Engineer: The target is a STAS domain-containing protein from Helicobacter, possibly just one domain of it, and the binder is a nanobody.

Target sequence: MPNVFTMEGGIEDRRLSVVCTGQIRDYDEYKNFKSDLFELAETDEISHLKNKAFDVLEVKFIDSHPLPTCLIGFFLKLYERDKISVNLITNENKMLSFFIAMFLDEKLNVKLFL

Starting nanobody: DVQLVESGGGLVQPGGSLRLSCAASGRTFSIYSMGWFRQAPGKEREFIGAIKWNGNLIYYALSEYGRFTISRDNSKNTLYLQMNSLRPEDTAVYYCAADLSGLSSNPEDYDYWGQGTLVTVSS

Predicted starting complex, target first:
């Protein structure tokens, strides 16, 4: 079954840059999101835990709100546990407002683009 | 085994656009992840990008991101490379490649290759 979301991007100089279009609706799609993200860094989740593949993650979300709680938790783990700079960019004011209300916009550098 | 044939190459002016196609025959196209590579005279083969078998994940060499777009149509067994804002340094032979594994920037990971199509960007 095809995913609702699509992902594109790549890695250069330990900076993983990603564009995700569409919603991540459930736990299975969240697992696919993680697997796809690490694949763009030519690694996997287990290998990343042993030797971090990137120091900066930038994700541009197009029409992706709302994000599932497990995905937000994953970004927080990257920031807090792995000390990765996480930058989330969205085209939806509702997503930015949600992260501000949760006091997570500064930790994950959440911004709006037009 | 899968057989790959690139087409759509030719002469184009700087700033122009060109769409390359890679037609697959033999085994089912939809089980392969596909890549685009290019090789300019006297240079090593360069990774452009790759697309997962289901089309939902695209890996780009970031130097070309924004100018080049990879897509696939599994119903037509065809891989595409849309090239915009072409420059003389884009002049090369362009190759498509197929692999049953995940996405890779390493040409050695790809088992099947087309013969290439020449793109010349010149005024």
């Amino acid at each position: 079954m095809p995913n609702v979301f699509t992902m594109e991007g790549g890695i250069e100089d330990r900076r993983l840059s990603v564009v995700c279009t569409g919603q991540i609706r459930d736990y299975d799609e969240y697992k696919n999101f993680k697997s796809d993200l690490f694949e763009l860094a030519e690694t996997d989740e287990i290998s990343h835990l042993k030797n971090k593949a990137f120091d900066v993650l930038e994700v541009k979300f197009i029409d992706s709100h709302p994000l599932p709680t497990c995905l937000i938790g994953f970004f927080l783990k990257l920031y807090e546990r792995d000390k990765i700079s996480v930058n989330l960019i969205t085209n939806e004011n509702k997503m930015l407002s949600f992260f501000i209300a949760m006091f997570l916009d500064e930790k994950l550098n959440v911004k709006l683009f037009l | 085994d899968v057989q790959l044939v690139e087409s759509g190459g030719g002469l184009v002016q700087p700033g122009g656009s060109l769409r390359l196609s890679c037609a697959a025959s033999g085994r089912t196209f939809s089980i392969y992840s596909m890549g685009w590579f290019r090789q300019a005279p006297g240079k090593e083969r360069e990774f452009i990008g790759a697309i997962k078998w289901n089309g939902n994940l695209i890996y780009y060499a970031l130097s070309e991101y924004g100018r080049f777009t990879i897509s696939r149509d599994n119903s037509k067994n065809t891989l595409y490379l849309q090239m915009n804002s072409l420059r003389p340094e884009d002049t090369a032979v362009y190759y498509c490649a197929a692999d049953l594994s995940g996405l890779s920037s390493n040409p050695e990971d790809y088992d099947y290759w087309g013969q290439g199509t020449l793109v010349t960007v010149s005024s």

What is the site like?

Analyst: It is an acidic surface formed by a target strand running from Thr6 to Glu12, a helix bearing Asp36, Glu39 and Leu40, and a loop carrying Glu42. All structures and binding effects here are predicted from modelled interfaces, not measured. Numbering is sequential along each chain, without an antibody scheme.

The nanobody's Asn56, Ile58 and Tyr60 pair backbone to backbone with target Met7 and Gly9. In CDR2, Lys52, Leu57 and Tyr59 face the helix. Framework Leu62 and Tyr65 lie against the strand, while Leu103 and Ser105 in CDR3 reach target Glu39 and Glu42.

Engineer: Call the best design so far the baseline. True or false: with Leu57Thr, the nanobody no longer binds as well as the baseline.

Analyst: True, it is predicted to bind far less well. Leu57 rests against target Met7, Asp36, Glu39 and Leu40, spanning strand and helix. With threonine, no reliable binding pose emerges. The shorter, more polar side chain probably cannot fill that space.

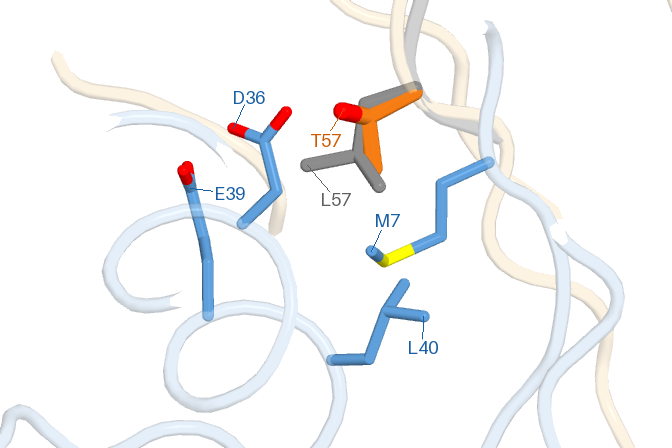
Leu57Thr overlaid on the baseline pose, with the old side chain gray, the new one orange, and target Met7, Asp36, Glu39 and Leu40 blue. The close-ups each come from a single predicted structure, whose polar contacts are dashed; the text goes by what most predictions agree on, which may be fewer bonds.

Engineer: Should I expect Lys52Arg to leave binding intact, or change it?

Analyst: Change it, for the better, according to the prediction. Lysine and arginine both form salt bridges with target Asp36 and Glu39. The partners are the same, but arginine's broad guanidinium group may span the carboxylates more comfortably. Arg52 joins the baseline.

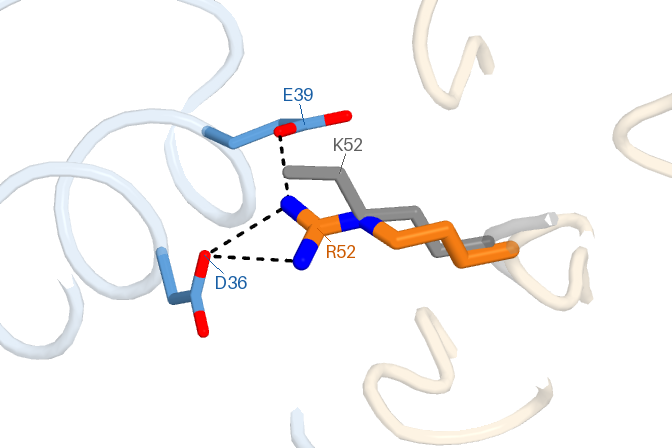
Lys52Arg beside target Asp36 and Glu39.

Engineer: Choose one label for Leu57Ile with Ile58Glu: beneficial, detrimental, or neutral.

Analyst: Detrimental, with a large predicted loss. In the baseline, Ile58 makes backbone hydrogen bonds to target Met7 and Gly9 and leans on Glu8. The variant cannot be placed with confidence. Glu58 might repel target Glu8, and isoleucine might fit leucine's space poorly, but the effects cannot be separated.

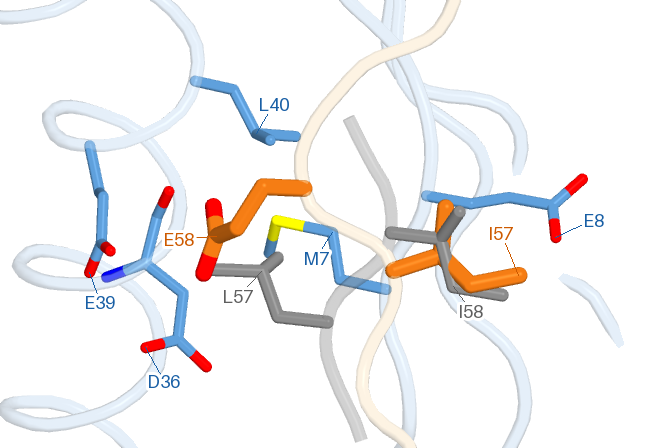
Leu57Ile and Ile58Glu overlaid on the baseline pose, with target Met7, Glu8, Asp36, Glu39 and Leu40.

Engineer: True or false: Ser101Gly weakens binding relative to the baseline.

Analyst: True, predicted binding is much weaker. Ser101 in CDR3 has no steady contact with the target, yet the glycine variant finds no dependable pose. Contacts do not explain this, though glycine may make the loop too flexible.

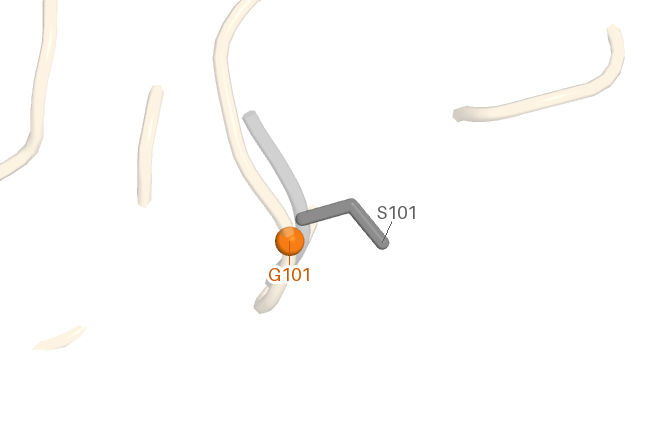
Ser101Gly, with no target residue close enough to draw.

Engineer: Should I expect Leu103Ile to preserve binding, or change it?

Analyst: Change it, much for the worse in the model. This CDR3 position keeps its backbone hydrogen bond to target Glu39, and isoleucine adds packing there. Elsewhere, however, nanobody Tyr65 loses its hydrogen bond and packing with target Glu8. Branching nearer the backbone may shift how the whole nanobody sits.

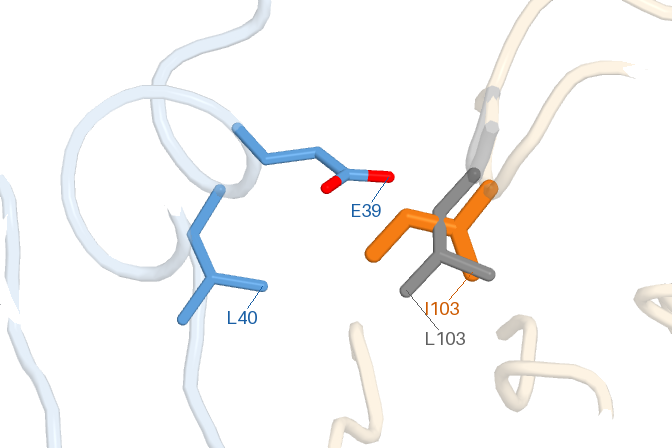
Leu103Ile beside target Glu39 and Leu40.

Engineer: Which label fits Ser104Thr: beneficial, detrimental, or neutral?

Analyst: Neutral, as predicted binding is about the same. Either residue only grazes target Glu42, so the added methyl group seems to have little to act on. The baseline keeps serine.

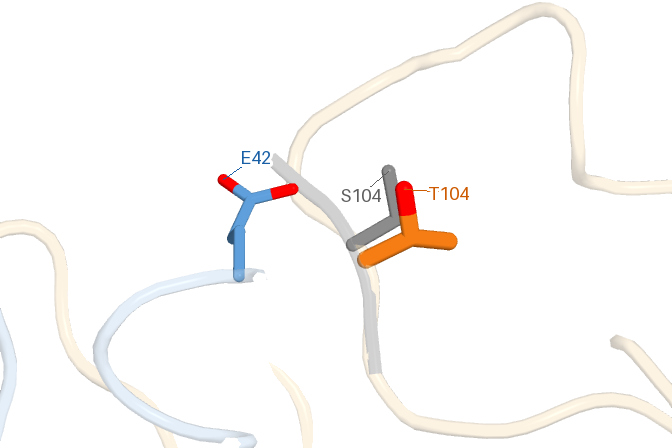
Ser104Thr beside target Glu42.

Engineer: True or false: with Asn56Leu and Leu57Met, binding falls below the baseline.

Analyst: True, it is predicted to fall far below. Leu56 retains the backbone hydrogen bond to target Met7, and Met57 touches the same target residues as leucine. Nanobody Tyr65 stops packing against target Glu8, which hardly explains so large a drop. Methionine's flexibility may carry a cost, but neither mutation can be blamed alone.

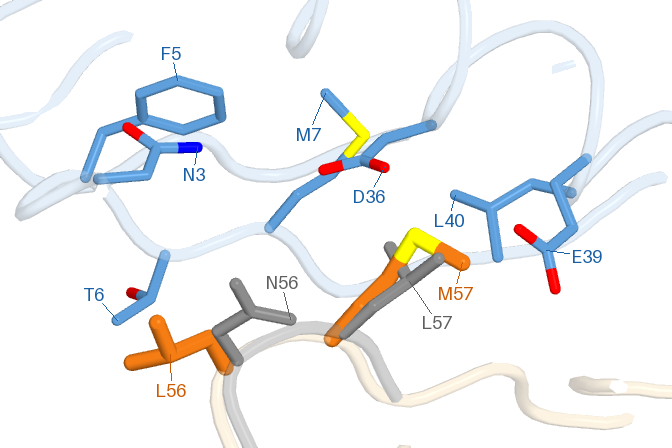
Asn56Leu and Leu57Met near target Thr6, Met7, Asp36, Glu39 and Leu40.

Engineer: Would Arg52Asn leave binding intact, or change it?

Analyst: Change it, with a steep predicted decline. Arg52 forms salt bridges with target Asp36 and Glu39, whereas the asparagine variant has no convincing pose. Short and uncharged, asparagine probably lacks the reach and attraction that lysine and arginine both offer.

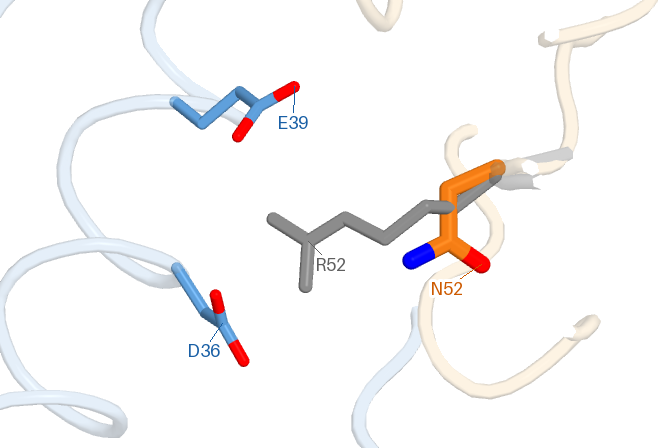
Arg52Asn overlaid on the baseline pose, with target Asp36 and Glu39.

Engineer: Choose a label for Ser33Ala with Asn54Ser: beneficial, detrimental, or neutral.

Analyst: Strongly detrimental, by prediction. Neither position, in CDR1 and CDR2 respectively, contacts the target steadily before or after. Nanobody Tyr32 gains a hydrogen bond and packing with target Glu39, and Asn56 settles against target Thr6, but Leu103 loses its backbone hydrogen bond to Glu39. The loops may be rearranging at a cost that the new contacts do not repay.

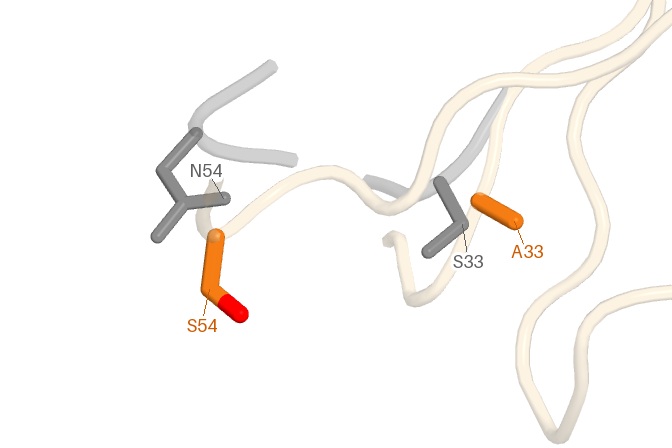
Ser33Ala and Asn54Ser, with no target residue close enough to draw.

Engineer: True or false: with Leu57Tyr and Ile58Asn, the nanobody no longer matches the baseline.

Analyst: True, it is expected to bind far less well. The original pair ties CDR2 to the target's strand and helix, and the variant has no trustworthy placement. Tyrosine may be too bulky, and asparagine may support strand pairing less well than isoleucine.

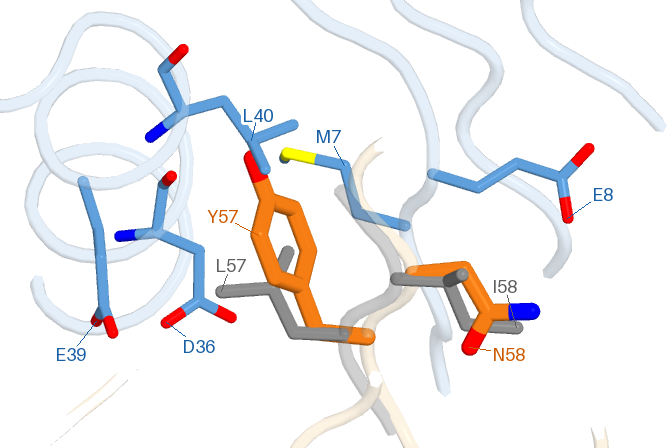
Leu57Tyr and Ile58Asn overlaid on the baseline pose, with target Met7, Glu8, Asp36, Glu39 and Leu40.

Engineer: Should I expect Leu57Tyr alone to leave binding intact, or change it?

Analyst: Change it, much for the worse in the prediction. Leucine's packing between target Met7 and the helix again gives way to an uncertain pose. Tyrosine alone is enough to do this, perhaps through crowding, so the effect of Ile58Asn remains unknown.

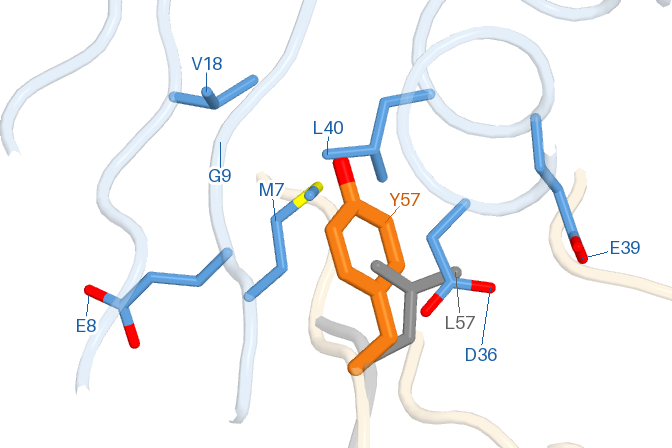
Leu57Tyr overlaid on the baseline pose, near target Met7, Asp36, Glu39 and Leu40.

Engineer: Is Leu57Pro with Tyr59Lys beneficial, detrimental, or neutral?

Analyst: Detrimental, though the predicted loss is less severe. Pro57 still touches target Met7, Asp36 and Leu40, but not Glu39. Lys59 keeps tyrosine's packing against target Leu40 and Glu42 and replaces its hydrogen bond to Glu42 with a salt bridge, but loses Gly10.

Nanobody Asn56 trades its backbone pairing with target Met7 for a different hydrogen bond to that backbone, and Ile58 comes away from target Glu8. Reduced packing may outweigh the new charge pair, though neither mutation is isolated.

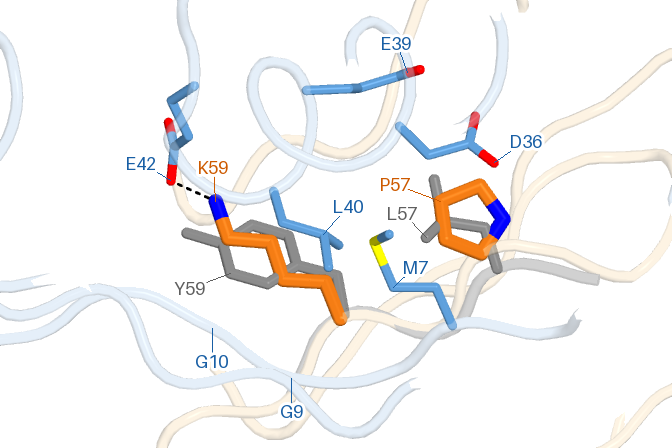
Leu57Pro and Tyr59Lys near target Met7, Gly10, Asp36, Glu39, Leu40 and Glu42.

Engineer: True or false: with Ile31Thr, Trp53His, Gly102Lys and Ser104Thr, the nanobody binds less well than the baseline.

Analyst: False, it is predicted to bind better. Gly102 in CDR3 only brushes target Glu39, whereas Lys102 packs against it, bringing positive charge to an acidic patch. Thr104 still just grazes target Glu42, positions 31 and 53 have no steady contact either way, and Ile58 loses its packing against target Glu8. The lysine is a plausible contributor, but the gain belongs to the set, and all four enter the baseline.

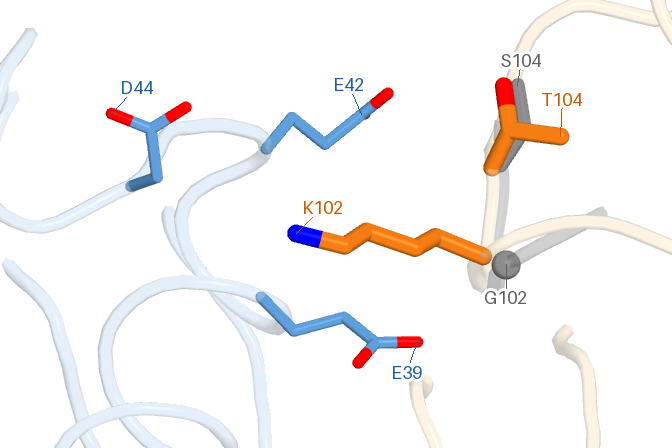
Gly102Lys and Ser104Thr near target Glu39, Glu42 and Asp44.

Engineer: Should I expect Leu57Phe to preserve binding, or change it?

Analyst: Change it, with a large computed loss. Where leucine nestles among target Met7, Asp36, Glu39 and Leu40, phenylalanine yields no reliable pose. Hydrophobicity alone appears insufficient, which suggests that shape matters here.

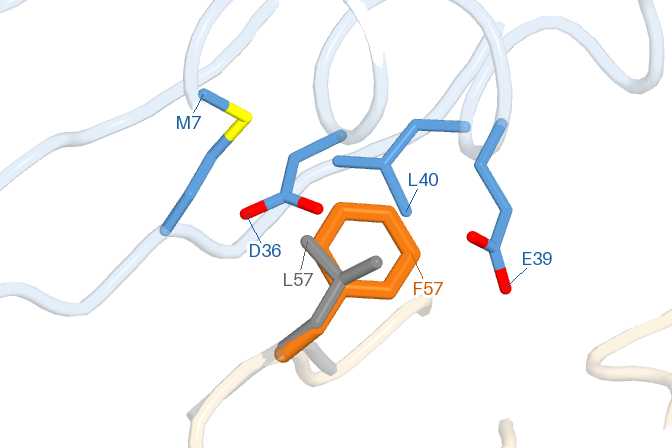
Leu57Phe overlaid on the baseline pose, with target Met7, Asp36, Glu39 and Leu40.

Engineer: Choose one label for Leu57Arg with Thr104Ala: beneficial, detrimental, or neutral.

Analyst: Detrimental, and heavily so in the model. The baseline has Leu57 packed between strand and helix and Thr104 lightly touching target Glu42, while the variant has no settled pose. Despite the nearby acids, arginine probably suits target Met7 and Leu40 poorly, although Thr104Ala may contribute too.

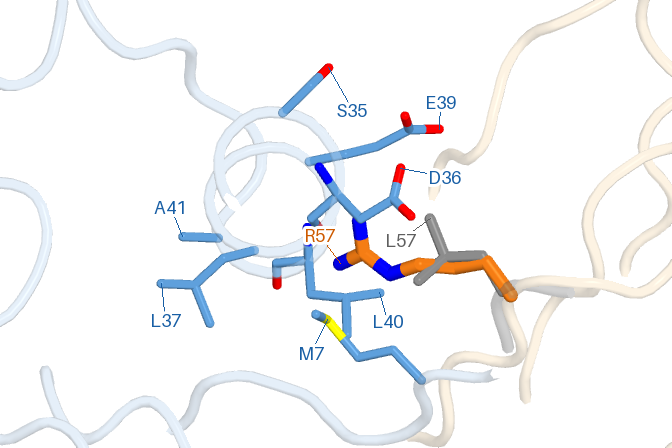
Leu57Arg overlaid on the baseline pose, near target Met7, Asp36, Glu39 and Leu40.

Engineer: True or false: with Asp99Arg and Asp109Leu, binding falls short of the baseline.

Analyst: False, predicted binding improves. Neither CDR3 position contacts the target steadily before or after, so direct contacts do not explain it. Removing two negative charges and adding a positive one may suit the acidic site, or the loop may hold its shape better. Both mutations are kept.

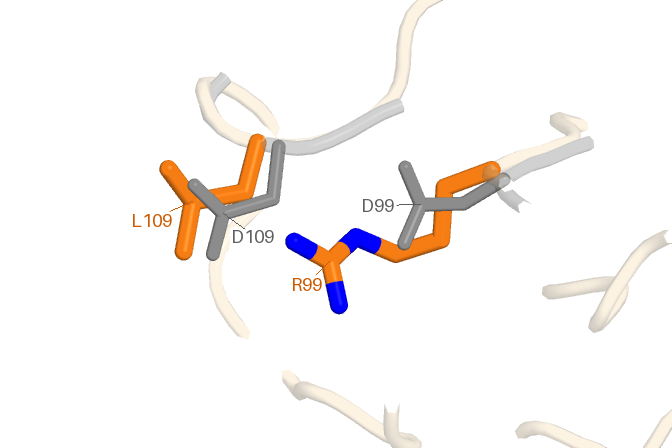
Asp99Arg and Asp109Leu, with no target residue close enough to draw.

Engineer: Which design is best overall?

Analyst: The one carrying Ile31Thr, Lys52Arg, Trp53His, Asp99Arg, Gly102Lys, Ser104Thr and Asp109Leu. It is predicted to bind far better than the starting nanobody, with a confidently modelled interface.

Final sequence: DVQLVESGGGLVQPGGSLRLSCAASGRTFSTYSMGWFRQAPGKEREFIGAIRHNGNLIYYALSEYGRFTISRDNSKNTLYLQMNSLRPEDTAVYYCAARLSKLTSNPELYDYWGQGTLVTVSS

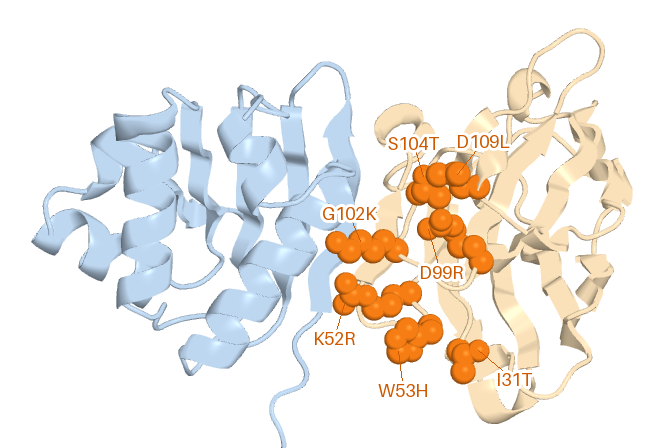
The whole final complex, with the target pale blue, the nanobody pale orange, and side chains that differ from the start as orange spheres.

Engineer: What does this target want from a binder?

Analyst: The predictions favor backbone pairing from nanobody positions 56, 58 and 60 to target Met7 and Gly9, with leucine at 57 packed between strand and helix. Every variant replacing that leucine fares worse, whether the substitute is smaller, aromatic, charged or similar in size, although only threonine, tyrosine and phenylalanine appear on their own. At 52 they favor a long, positive side chain facing target Asp36 and Glu39, with arginine ahead of lysine and asparagine far behind.

Around that core, the favored design keeps Tyr59 against target Gly10, Leu40 and Glu42, Tyr60 and Tyr65 against Glu8, and Leu62 along Gly10 to Glu12. In its CDR3, Lys102 and Leu103 meet target Glu39, while Thr104 and Ser105 hydrogen-bond to Glu42. Added positive charge in that loop accompanies predicted gains, though always alongside other changes.

The predictions argue against glycine at 101, isoleucine at 103, and Ser33Ala combined with Asn54Ser. Even loop residues with no steady target contact need care, probably because they position the ones that form the interface.